Side-chain changes in a minibinder against an Actinomycetes head-tail adaptor

Target, the head-tail adaptor: MGIPAWLLRHEITVEPYEGSGANGPIYGDARTVRCFLDEGRTAVRNSEGREVTAEAVAYCPLDAGIGTEDRVTALGRESRVLTVKRRDGGGLPTPDHLEVALQ

Starting minibinder, 83 residues: NMTIEEIKKRIFELIRNAFLTKRRAYAEAEKANKLGQKGGFAWDPLVAFNVELLQLAKDNGVPFEKIYEIAAEQYDAVEKELQ

The target site combines a helical patch (A5, W6, L7), strand residues (including R9, F36, D38 and Y59) and loops around P4, R41 and P95. The binder faces it with three helices. All structures and binding outcomes here are computed predictions, with no experimental measurement behind them. Each variant is compared with the parent sequence, the best design up to that point. Mutations are always in the binder, and target residues are marked as such.

1. Q: Loop residue K38 has no steady contact with the target. What does K38->T do? A: The modelled interface improves greatly, and T38 joins the parent sequence. It lies against target T42 and hydrogen-bonds to target E99, while binder L35 gains contact with target R41. The short hydroxyl side chain may help seat the loop.

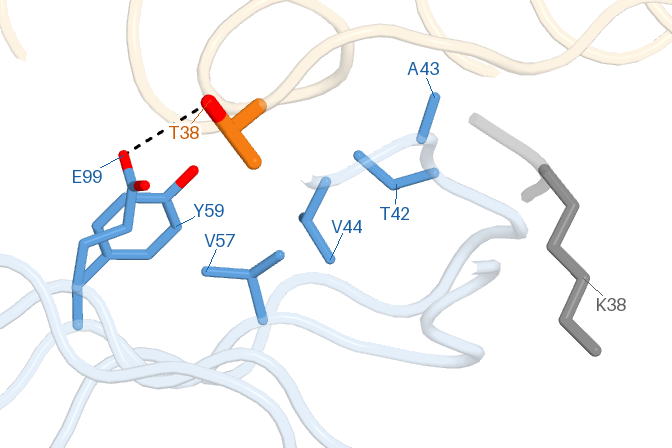
K38->T (old side chain gray, new orange) beside target T42, Y59 and E99 (blue), with the old binder laid onto the new pose. Throughout, dashed lines are the polar contacts of just the one model drawn; the text counts only contacts that most of the models share.

2. Q: N50, in helix 2, touches target P4 and hydrogen-bonds to target W6. How does N50->Q fare? A: It ranks far worse, so N50 stays. The binder cannot be placed reliably; in this background, the extra methylene may push the amide out of position.

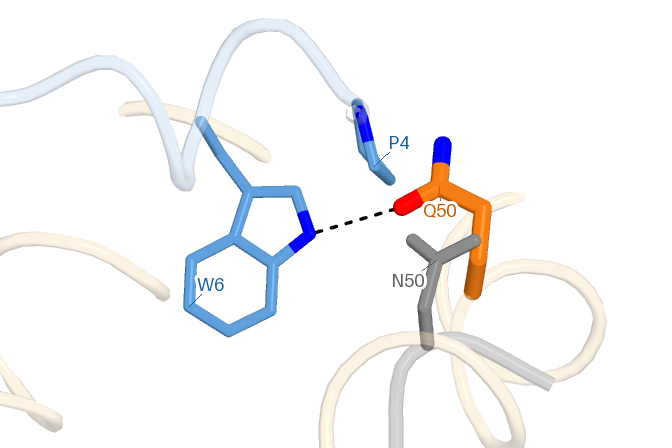
N50->Q with target P4 and W6.

3. Q: A71, in helix 3, rests against target W6. What follows from A71->M? A: The modelled interface deteriorates sharply, and alanine stays. No dependable binding arrangement emerges, perhaps because methionine takes space that the tryptophan ring needs.

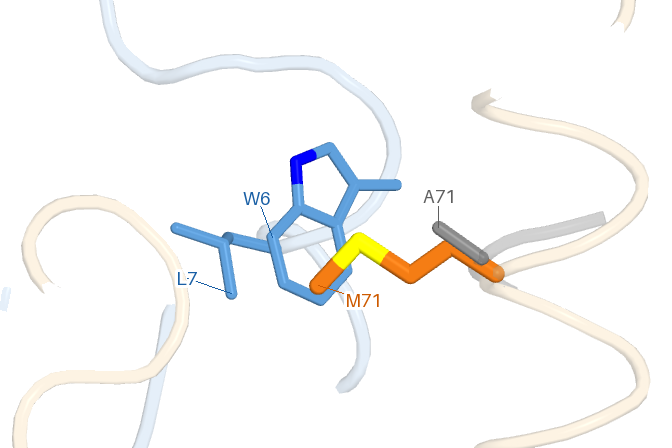
A71->M with target W6 and L7, the variant laid onto the earlier pose.

4. Q: V47, in helix 2, contacts target P95. What happens with V47->W? A: It underperforms badly in silico and is dropped. Tryptophan reaches target I3, P4, L7 and P95, but hydrogen bonds to target E39, R41 and E99 disappear elsewhere. Its bulk probably disturbs how the binder sits.

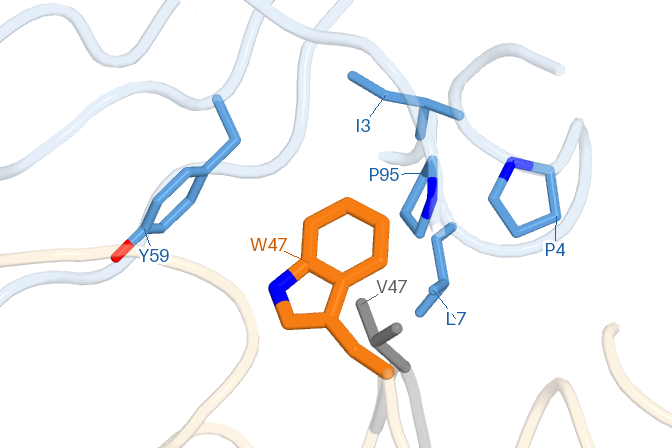
V47->W among target I3, P4, L7 and P95.

5. Q: Loop residue G36 forms backbone hydrogen bonds with target R41 and A43. In helix 3, F64 has no steady partner, and Y75 touches target W6, R9 and F36. What about G36->D, F64->Y and Y75->F together? A: The variant ranks worse, and none is kept. F75 retains those contacts and Y64 gains none, while D36 only grazes target T42 and A43. Lost backbone bonding may be responsible, though the mutations' effects cannot be separated.

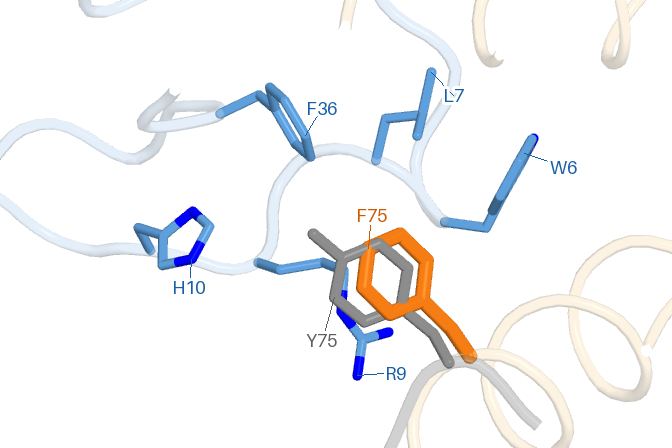
Y75->F with target W6, R9 and F36.

6. Q: Y68, in helix 3, lies against target P4 and W6. How does Y68->V compare? A: It ranks far worse, leaving the parent sequence unchanged. The binder's placement becomes uncertain. Valine, short and branched, may offer neither tyrosine's reach nor a polar group to compensate.

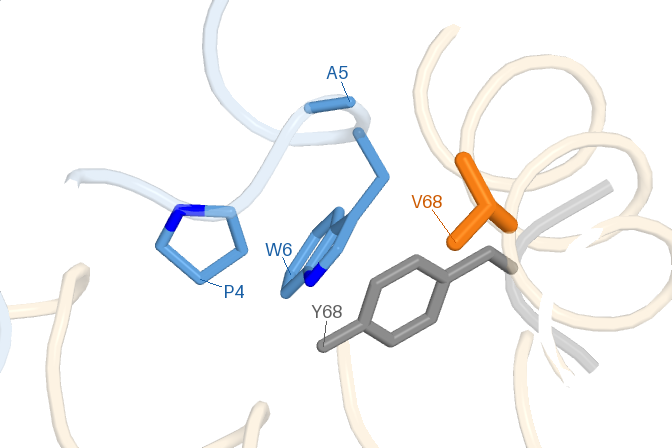
Y68->V with target P4, A5 and W6.

7. Q: F49, in helix 2, contacts target W6. What does F49->V do? A: The modelled interface improves, and V49 is carried forward. Valine still touches target W6, while binder F41 gains target I3 and F36, and binder Y26 hydrogen-bonds to target D38. A smaller hydrophobic group may ease crowding around the tryptophan.

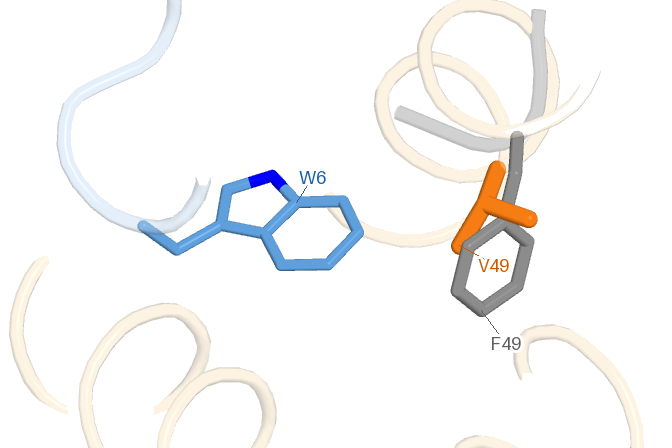
F49->V beside target W6.

8. Q: F41, in helix 2, touches target I3, F36, Y59, P95 and H97. What comes of F41->L? A: It outperforms the parent sequence in silico and replaces it. The binder shifts: the L41 backbone hydrogen-bonds to target D38, and binder T38 and G39 pair with the backbone of target R41. Binder K22 loses its salt bridge to target D38. Removing the ring plausibly lets the loop align with the target chain.

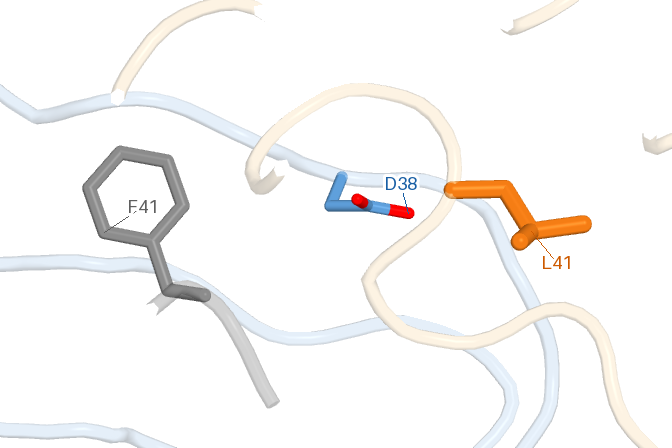
F41->L with target D38, the old binder laid onto the new pose.

9. Q: Loop residue T38 hydrogen-bonds to the backbone of target R41. In helix 2, L46 contacts target W6, L7 and F36, and L54 grazes target P93. How do T38->I, L46->V and L54->Q fare together? A: The modelled interface deteriorates greatly, and all are dropped. I38 and Q54 lack steady contacts, V46 loses target W6, and binder residues 39 to 41 lose backbone hydrogen bonds. Both a loosened loop and thinner hydrophobic packing could contribute.

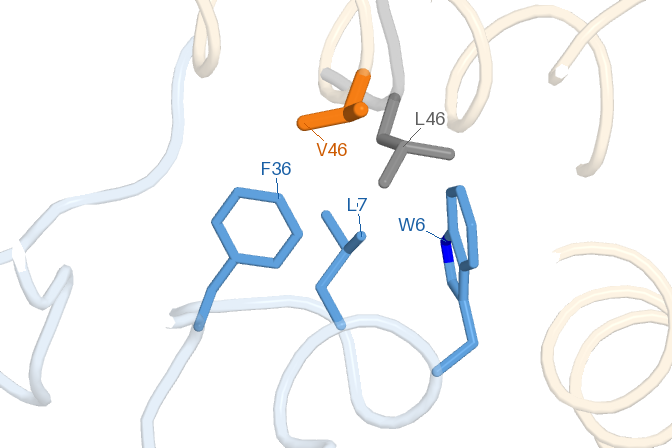
L46->V with target W6, L7 and F36.

10. Q: G36 brushes target R41 and T42, while N50 and Y68 both engage target P4 and W6. What happens with G36->D, N50->H and Y68->D? A: The combination ranks better and becomes the parent sequence. D36 remains peripheral, H50 lies against target P4 and P95, and D68 touches target A5 and W6, hydrogen-bonding to the latter's backbone. A carboxylate may suit an exposed amide of that helix, but no single mutation can be credited.

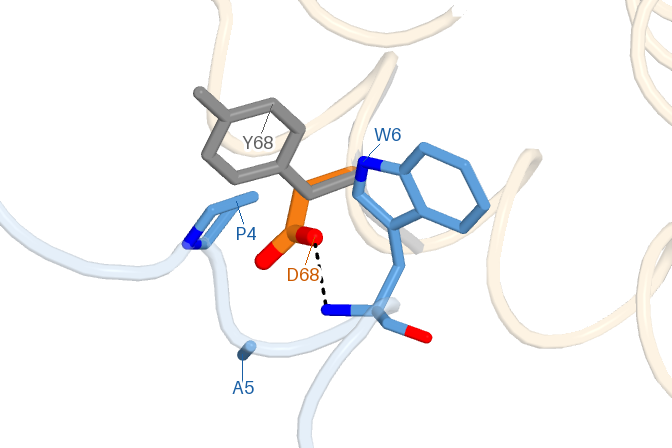
Y68->D with target P4, A5 and W6.

11. Q: A72, in helix 3, touches target W6. What does A72->I change? A: The ranking is about the same, so alanine stays. Isoleucine adds contact with target A5, and its backbone hydrogen-bonds to target R9. There appears to be room here, but little reward for filling it.

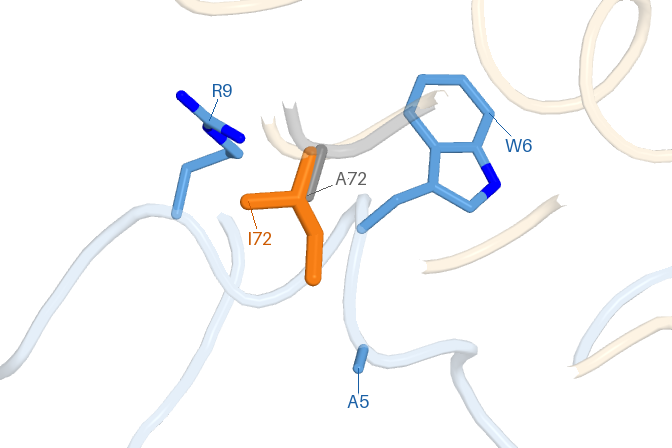
A72->I with target A5, W6 and R9.

12. Q: L54, in helix 2, now contacts target M1. How does L54->W compare? A: It performs about equally in silico and is not kept. Tryptophan touches target M1 and P93, but binder D68 loses its hydrogen bond to target W6. Gains and losses may cancel.

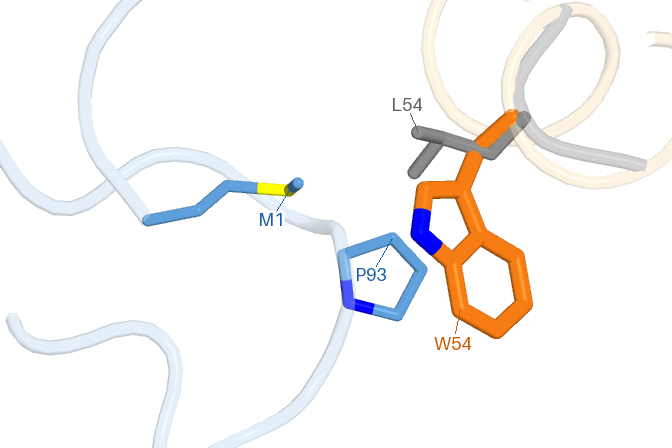
L54->W with target M1 and P93.

13. Q: H50, in helix 2, sits against target P4 and P95. What follows from H50->S? A: The modelled interface holds roughly level, and H50 stays. Serine only skims target P4, W6, L7 and P95, while binder V51 gains target T94. The histidine ring seems dispensable in this background.

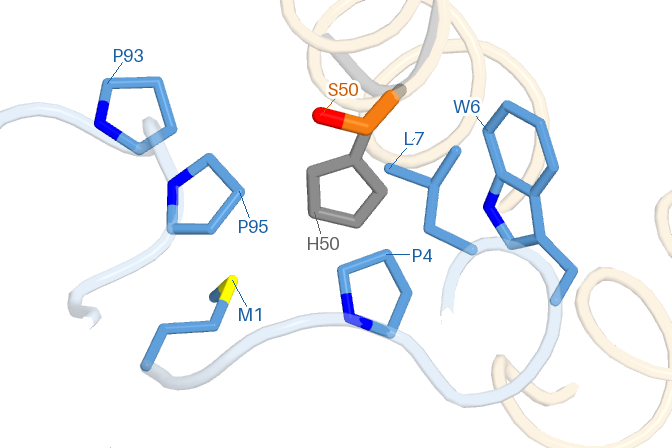
H50->S among target P4, W6, L7 and P95.

14. Q: D76, in helix 3, forms a salt bridge with target R9. What does D76->N do? A: The ranking hardly moves, and D76 remains. Asparagine hydrogen-bonds to the same arginine, suggesting that a neutral polar partner suffices.

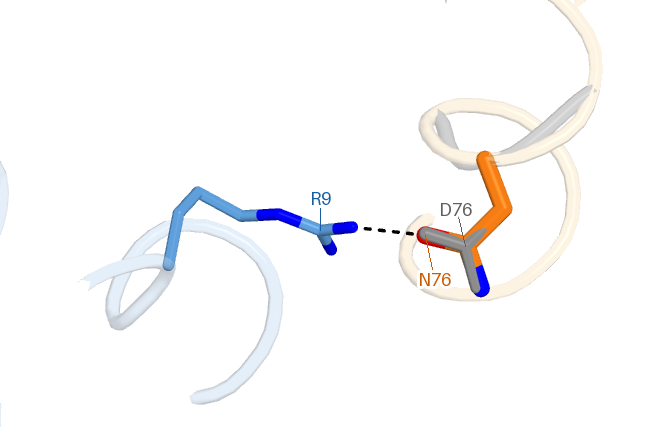
D76->N beside target R9.

15. Q: Loop residue G39 pairs with the backbone of target R41. In helix 3, A72 touches target W6, and V78 has no steady partner. What about G39->A, A72->S and V78->A? A: The variant ranks about level, and none is adopted. A39 keeps the pairing and touches target T42, S72 adds a hydrogen bond to target R9, and A78 stays uninvolved. Binder L41 loses its bond to target D38, possibly offsetting these additions.

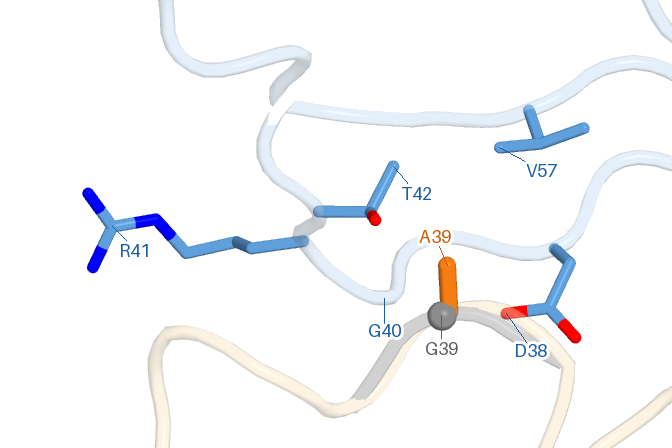
G39->A with target D38, R41 and T42.

16. Q: A72 still rests against target W6. How does A72->L fare? A: The modelled interface is about as good as before, and alanine is retained. Leucine touches target W6, and its backbone hydrogen-bonds to target R9, again suggesting a tolerant position.

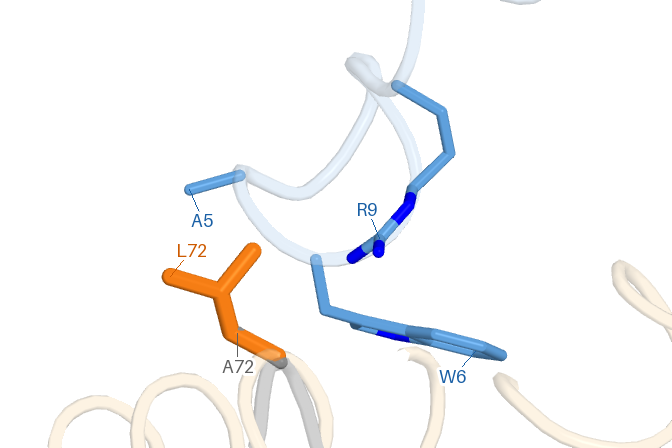
A72->L with target A5, W6 and R9.

The best design is variant 10, which ranks far better than the start and has a confidently predicted interface. It carries G36->D, K38->T, F41->L, F49->V, N50->H and Y68->D.

Final sequence: NMTIEEIKKRIFELIRNAFLTKRRAYAEAEKANKLDQTGGLAWDPLVAVHVELLQLAKDNGVPFEKIDEIAAEQYDAVEKELQ

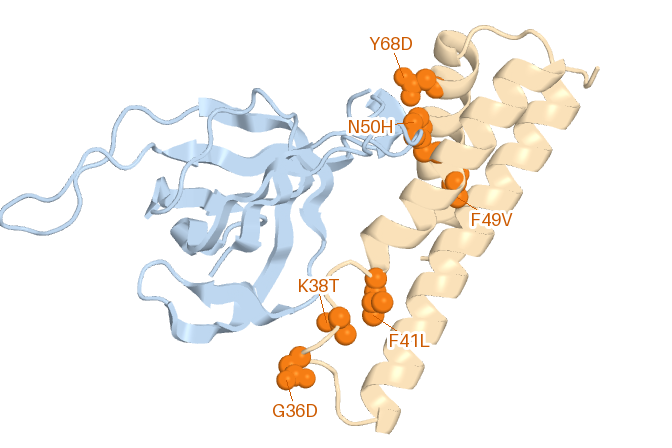
The final complex, target pale blue and binder pale orange, with side chains that differ from the start as orange spheres.

The predictions favor a close, largely hydrophobic enclosure of target W6, built from binder I15, L46, V49, L53, A71, A72 and Y75. Alanine is favored over methionine at 71, and valine over phenylalanine at 49. Nearby, binder W43 covers target I3, L7, F36 and Y59, while compact V47 meets target T94 and P95.

They also favor backbone hydrogen bonds from binder residues 38 to 43 to target D38 and R41, with threonine at 38 and leucine at 41. Binder D68, favored as part of a combination, bonds to the backbone of target W6, and either aspartate or asparagine at binder position 76 serves target R9.

In the backgrounds tested, the predictions argue against binder W47, Q50, V68 and M71, and against the combinations that strip the loop of its backbone bonds to target R41. Extra bulk at binder positions 54 and 72 is tolerated, but brings no clear gain in predicted binding.